# Nanobody design against an HPt domain-containing protein from unclassified Mortierella

Target sequence: MDDEDEFSKNLVHNYFEQAQSAFDDMDAAMSSSDLAALSRLGHFLKGSSAQLGVLKVKASCEKLQYYGQGKDAQGQHSHISNEEAEKQIRILLVQMRREYDEAESYLRDFYREESPLSQE

Starting nanobody (the binder), numbered sequentially along the chain: QVQLQESGGGLVQAGGSLRLSCAASERFPRINNMGWFRQAPGREREFLAQINWKDGKTYYAESVKDRTTISRDNAKNTVYLEMNNLNADDTGIYFCAAGYTDWGVDEELYAYWGQGTQVTVSS

The two are predicted to dock like this:
Amino acid sequence: MDDEDEFSKNLVHNYFEQAQSAFDDMDAAMSSSDLAALSRLGHFLKGSSAQLGVLKVKASCEKLQYYGQGKDAQGQHSHISNEEAEKQIRILLVQMRREYDEAESYLRDFYREESPLSQE
Amino acid sequence: QVQLQESGGGLVQAGGSLRLSCAASERFPRINNMGWFRQAPGREREFLAQINWKDGKTYYAESVKDRTTISRDNAKNTVYLEMNNLNADDTGIYFCAAGYTDWGVDEELYAYWGQGTQVTVSS
């Protein structure tokens, strides 16, 4: 395996670890109703997803960032309560995790080329 | 992509039992919960049971809790539903579902759904 392939695989695997950590932290933030933490986590994962061109996850992270700030999905101020924002975030996180799983599956297949064993 | 496949449906006599299986196409490190729902003709989809994938903790709808058991086999990526003392009201399509969170049992919290399996209870 050449150096360019190894670098690309490591970058993608770092993204997988970062995303898993972010989802764990989002679960903790939901348990404590910490909207500010959810906004920060959305901002973080948005950047990581944009770097790899994972556009659906990036878009969902941007909405999470805005909802965690009390804004609507377009980033404009909203009069929604924290309770209503949390409800919208719960639905969004289901969508985001599904989008992420689709992206992860695609990236793993791209770098493993359909072998049951990814290493030789 | 995660796929869920239910099996074990069919015709069952009133007073009898059913045992449904739901196999997942692959292991889900991020799936926290698996659940069963059913939908009778003309009715809303109804929660039956949920099991936490990591610790095995279970929740049941009050209406079926005394005759229903959900269980899992993590090695086979499979969840099971057993229900006893069936009656005509148990007729419907039974759905398996998988979710990422332990925030509740509402159907909107489940990300993946099987195609469903028909259970018909004869009188």

All structures and binding effects described here are computed, and none is measured.

## Trial 1: R30→E

Binder R30, in CDR1, lies against target Y100 and forms salt bridges with target D101 and E104. Is R30→E predicted to improve on the reference, meaning the best design so far?

Prediction: No, it is a step backward. The variant has no reliable modelled placement on the target. Glutamate brings a negative charge toward an acidic patch, probably turning attraction into repulsion.

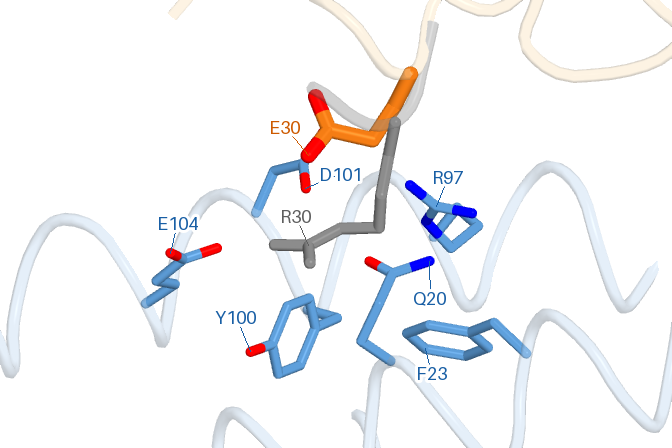
R30→E near target Y100, D101 and E104, with the old side chain gray, the new one orange and target residues blue. Dashes in these pictures mark polar contacts in a single prediction; only those that persist from model to model count as bonds in the text.

## Trial 2: R30→F

The same binder arginine, with its links to the target's acidic patch, becomes an aromatic residue. Is R30→F worth pursuing for binding?

Prediction: No, it binds far worse, and its position is uncertain. Phenylalanine offers target D101 and E104 neither a positive charge nor a hydrogen bond, which may explain the loss.

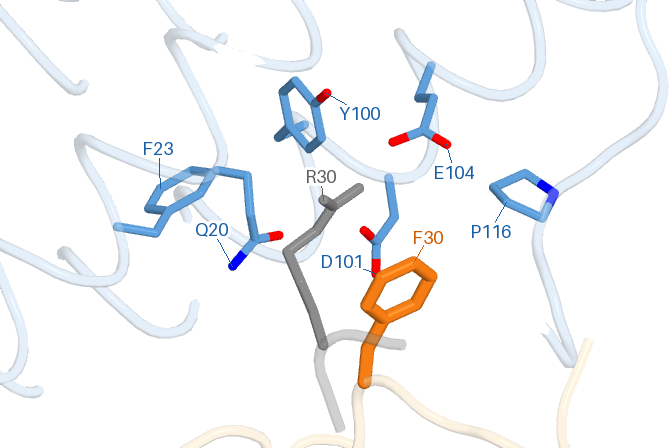
R30→F near target F23, Y100, D101 and E104.

## Trial 3: Y100→N and L109→M

Both positions are in the binder's CDR3. Y100 packs against target R97, R98 and D101, and hydrogen-bonds to D101 and the R97 backbone. L109 only grazes target R90 and V94. True or false: these replacements change binding very little.

Prediction: False; binding deteriorates sharply, with no dependable arrangement of the complex. Losing the tyrosine's broad contact is a plausible cause, but this trial cannot separate the replacements.

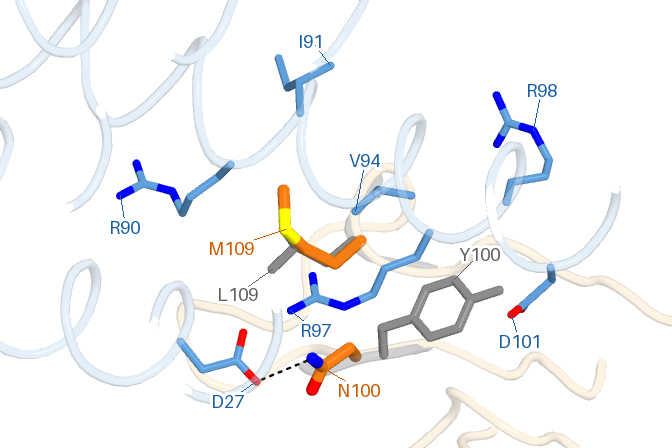
Y100→N and L109→M near target R90, V94, R97, R98 and D101.

## Trial 4: L109→V and Y112→V

Binder L109 sits lightly by target R90 and V94, while Y112, also in CDR3, rests on target R98 and hydrogen-bonds to D101. Would this variant bind less well than the reference?

Prediction: Yes, much less well. No clear binding geometry emerges. Valine shortens both side chains and removes the tyrosine hydroxyl, so either replacement could be responsible.

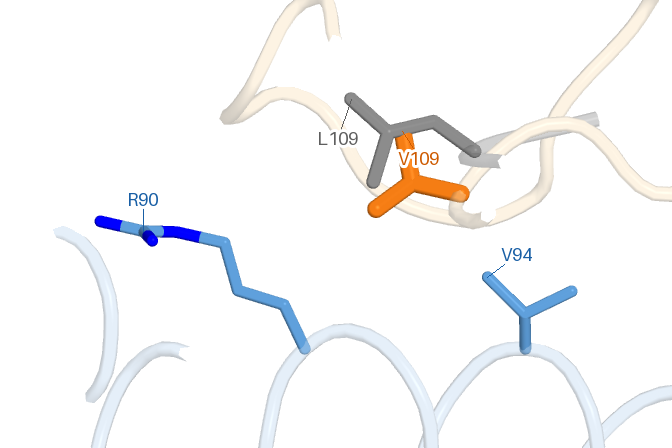
L109→V near target R90 and V94.

## Trial 5: Y112→R

Here only binder Y112 changes, the residue that meets target R98 and D101. If Y112→R were made, would binding suffer?

Prediction: Yes, severely, and the nanobody cannot be placed with confidence. Although arginine could pair with target D101, it removes the ring and puts a positive charge beside R98, both probably unfavorable.

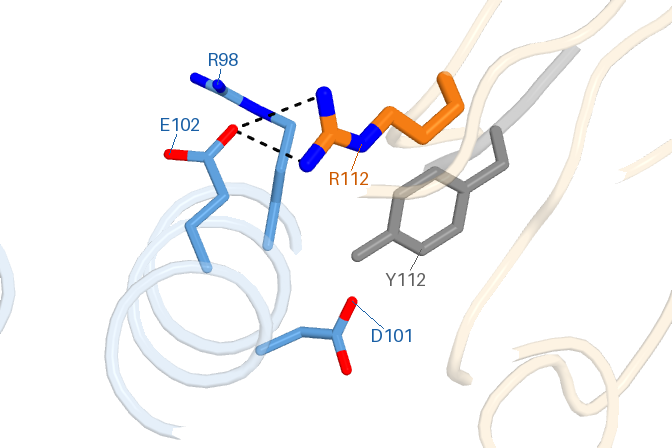
Y112→R near target R98, D101 and E102.

## Trial 6: R30→N

Binder R30, which touches target Y100 and pairs with D101 and E104, becomes a shorter, neutral residue. Is R30→N deleterious to binding?

Prediction: No, it is about neutral, and the reference stays. N30 hydrogen-bonds to target D101. Positive charge thus seems dispensable if the side chain can donate a hydrogen bond, as arginine and asparagine can but glutamate and phenylalanine cannot.

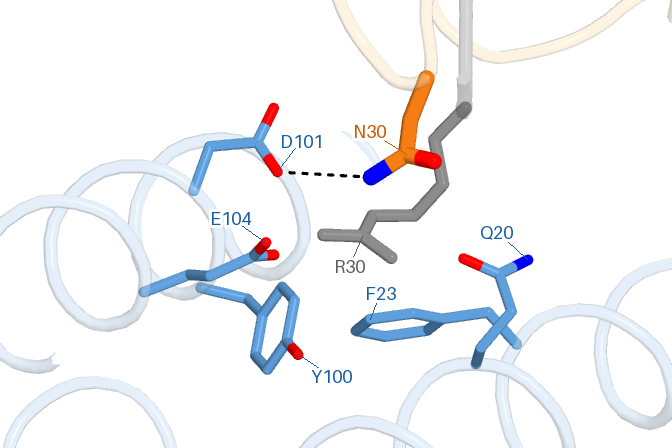
R30→N near target Y100, D101 and E104.

## Trial 7: R30→L and Y100→F

Binder R30 pairs with target D101 and E104, and binder Y100 lies along R97 and R98 while hydrogen-bonding to D101. Is this variant an improvement on the reference?

Prediction: No, it is a large step backward, without a trustworthy model of the complex. Both replacements remove hydrogen-bond donors near target D101. That may be the cost, though their separate effects are unknown.

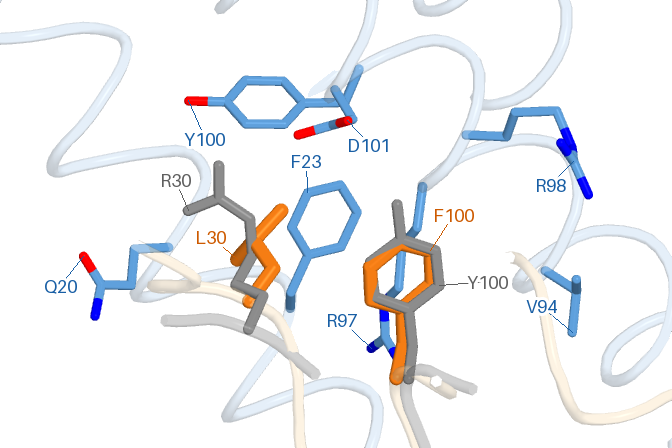
R30→L and Y100→F near target R97, R98, Y100 and D101.

## Trial 8: L109→G

Binder L109 has only marginal contact with target R90 and V94. Is L109→G worth pursuing?

Prediction: No, it binds far worse and has no settled position. The slight original contact hardly explains this. Leucine may support the shape of CDR3, which flexible glycine could loosen.

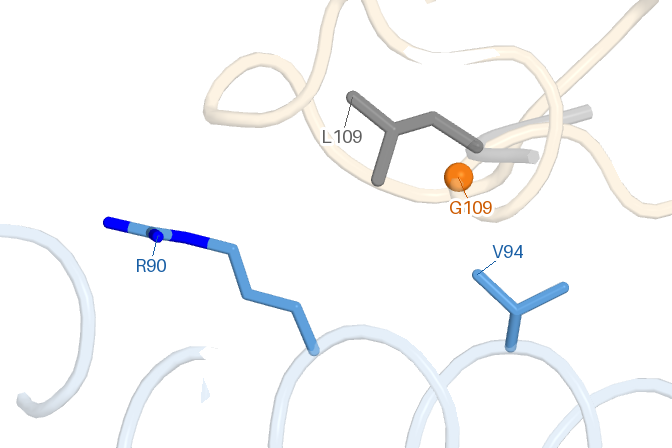
L109→G near target R90 and V94.

## Trial 9: P29→S

Binder P29, in CDR1 next to R30, makes no consistent contact with the target. True or false: P29→S changes binding very little.

Prediction: False; binding improves, and this variant becomes the reference. S29 also lacks consistent contact, so the contacts do not explain the gain. Removing proline's backbone constraint may let the loop sit more comfortably.

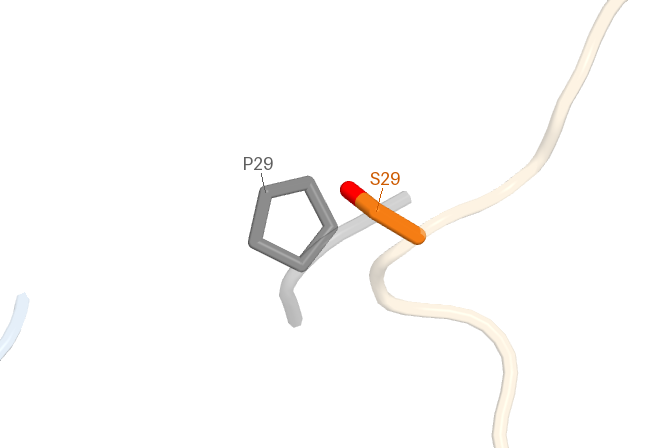
P29→S, with no target residue close enough to be drawn.

## Trial 10: L109→Y and Y110→W

In the new reference, binder L109 rests against target R90, and its CDR3 neighbor Y110 brushes target V94. Would this variant bind less well?

Prediction: No, it would bind better, and both replacements are carried forward. Y109 still meets R90, W110 still only brushes V94, and binder R30 gains a hydrogen bond to target Q20. The larger side chains may fill the interface or brace the loop, but neither can be credited alone.

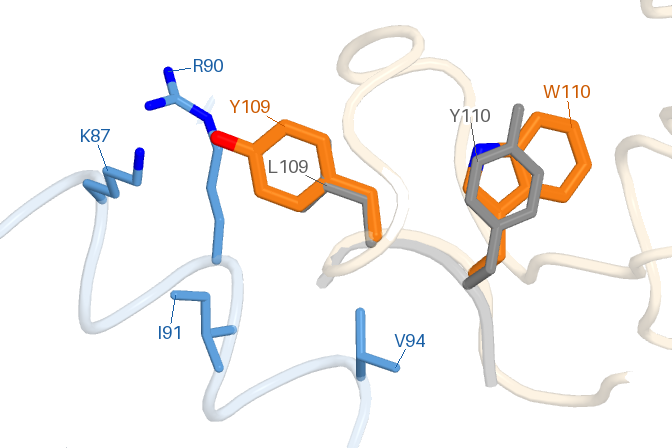
L109→Y and Y110→W near target K87, R90, I91 and V94.

## Trial 11: D106→Y

Binder D106, in CDR3, is just within reach of target K87. If D106→Y were made, would binding suffer?

Prediction: Yes, greatly, leaving no convincing bound arrangement. Tyrosine removes a negative charge near the lysine and adds a bulky ring. Either could matter, as could a change in loop shape.

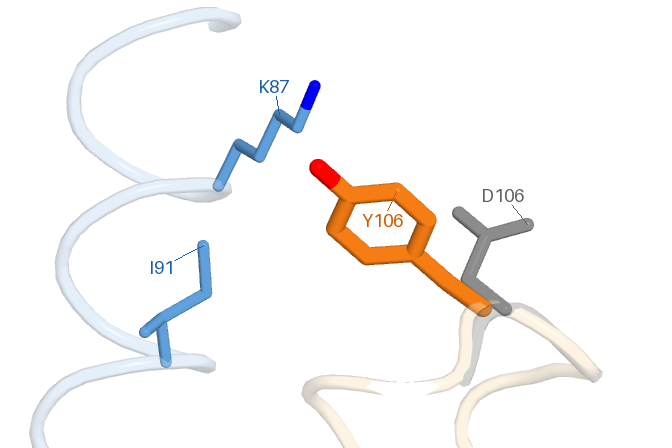
D106→Y near target K87 and I91.

## Trial 12: Y112→Q

Binder Y112 lies against target R98 in the current reference. Is Y112→Q deleterious?

Prediction: Yes, strongly so, and the binding geometry becomes uncertain. Glutamine is uncharged yet fares badly, as arginine does. This suggests that the shared problem is losing the flat ring against R98.

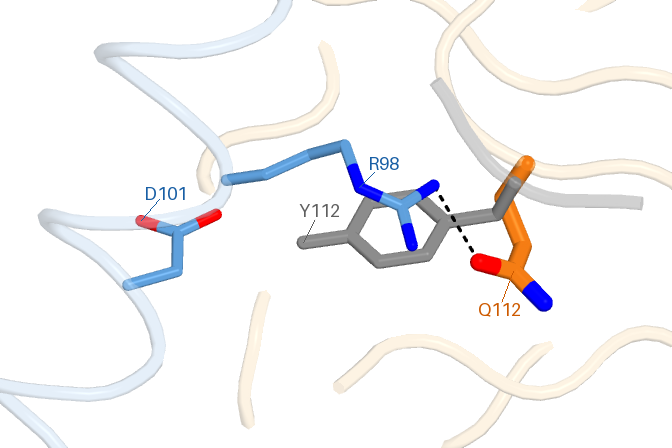
Y112→Q near target R98 and D101.

## Trial 13: R27→N and Y112→G

Binder R27, in CDR1, sits near the like charge of target R108, while binder Y112 contacts target R98. Does this variant improve on the reference?

Prediction: No, it falls far behind, with no reliable placement. Asparagine might relieve repulsion, but glycine removes the whole side chain at 112. Earlier results make Y112→G the likelier cause, and the effect of R27→N alone remains unknown.

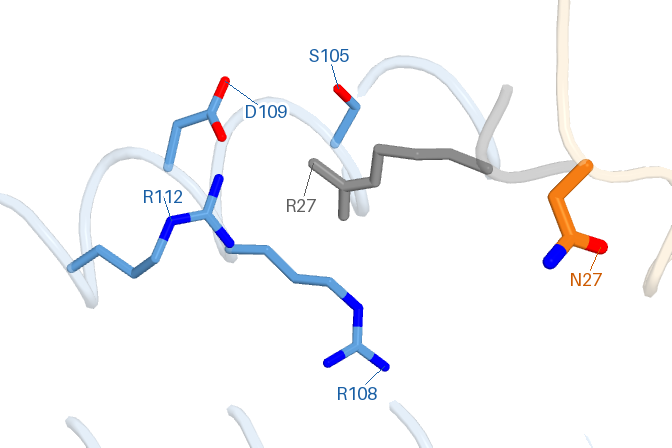
R27→N near target S105, R108, D109 and R112.

## Trial 14: Y109→T

Binder Y109 packs against target R90. Is Y109→T worth pursuing?

Prediction: No, it binds far worse, and the complex is poorly defined. Leucine and tyrosine both serve here, whereas glycine and threonine do not. The position probably needs a sizable, largely nonpolar side chain to reach R90 or support the loop.

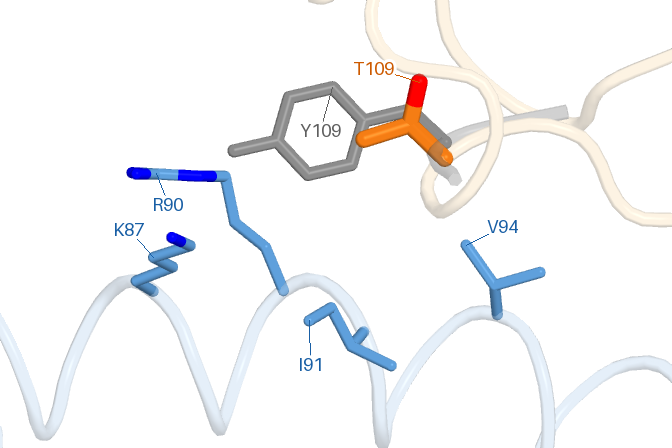
Y109→T near target K87, R90, I91 and V94.

## Trial 15: Y100→N

Binder Y100 contacts target R97, R98 and D101, with hydrogen bonds to D101 and the R97 backbone. True or false: Y100→N by itself changes binding very little.

Prediction: False; binding deteriorates markedly, and no firm placement is found. In this reference the replacement is damaging without L109→M. Asparagine can form hydrogen bonds, but probably lacks the reach and surface of tyrosine.

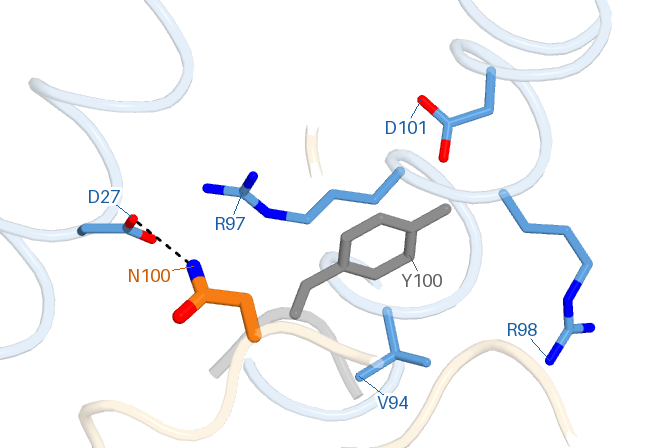
Y100→N near target R97, R98 and D101.

## Trial 16: T101→K

Binder T101, in CDR3, has no persistent contact with the target. Would the T101→K variant bind less well?

Prediction: No, it would bind better, and it becomes the reference. K101 lies against target D27 and forms a salt bridge with it, so lysine's length and charge probably account for the gain. Elsewhere, binder W103 gains contact with target V94 and loses it with M30, and binder R30 loses its hydrogen bond to target Q20.

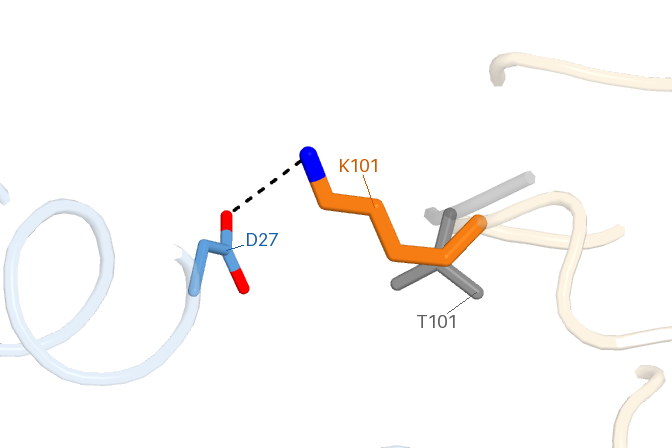
T101→K near target D27.

## Trial 17: D106→E

Binder D106 now forms a salt bridge with target K87. If D106→E were made, would binding suffer?

Prediction: No, it would hold roughly steady, and the reference keeps D106. E106 has no lasting target contact. Binder Q1 gains contact with target E102, and binder A111 trades packing against target R98 for a backbone hydrogen bond to it. These shifts may compensate, or the salt bridge may matter little. Either way, an acidic residue seems to suit this position better than tyrosine.

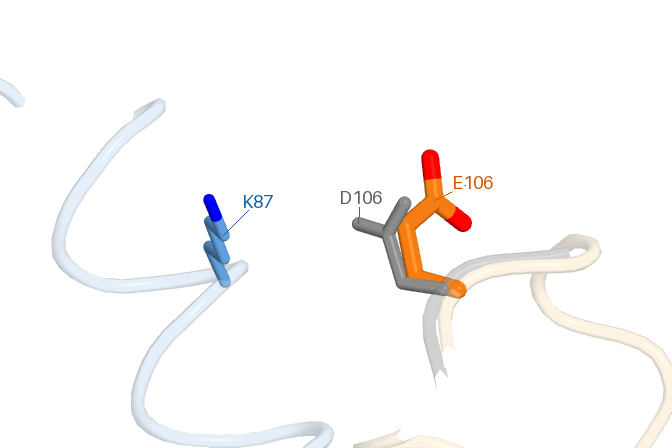
D106→E near target K87.

## The resulting design

The best design overall carries P29→S, T101→K, L109→Y and Y110→W. It is predicted to bind far better than the starting nanobody, with moderate confidence in the modelled interface.

Final sequence: QVQLQESGGGLVQAGGSLRLSCAASERFSRINNMGWFRQAPGREREFLAQINWKDGKTYYAESVKDRTTISRDNAKNTVYLEMNNLNADDTGIYFCAAGYKDWGVDEEYWAYWGQGTQVTVSS

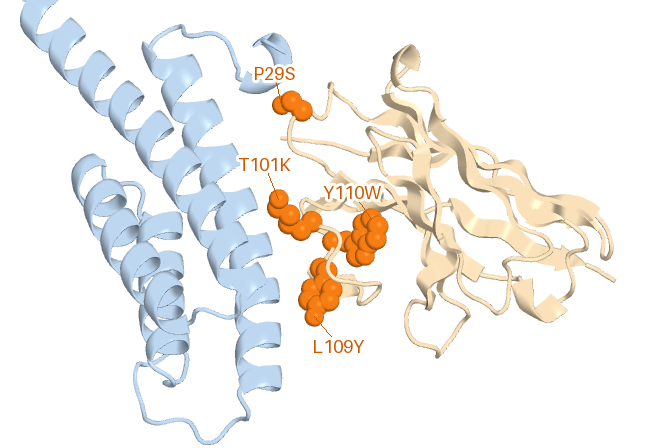
The whole final complex, with the target pale blue, the binder pale orange and side chains that differ from the start shown as orange spheres.

## What this target wants from a binder

The predictions favor a CDR3 that lays large side chains along the target's helical surface from K87 to D101. Binder Y100 covers target R97, R98 and D101, Y112 rests on R98, and Y109 meets R90 and I91. Tyrosine is favored at 100 and 112, and a sizable, largely nonpolar residue at 109, best as Y109 together with W110. Binder W103 contacts target R90, L93 and V94, and binder E108 contacts I91, though neither is tested by replacement.

Around this core, the predictions favor lysine at binder 101 for target D27, an acidic residue at 106 near target K87, and a hydrogen-bond donor, arginine or asparagine, at 30 for target D101. They also prefer serine to proline at 29, despite its lack of steady contact.

They disfavor acidic or nonpolar residues at binder 30, losing the tyrosine at 100 or 112, small residues at 109, and tyrosine at 106.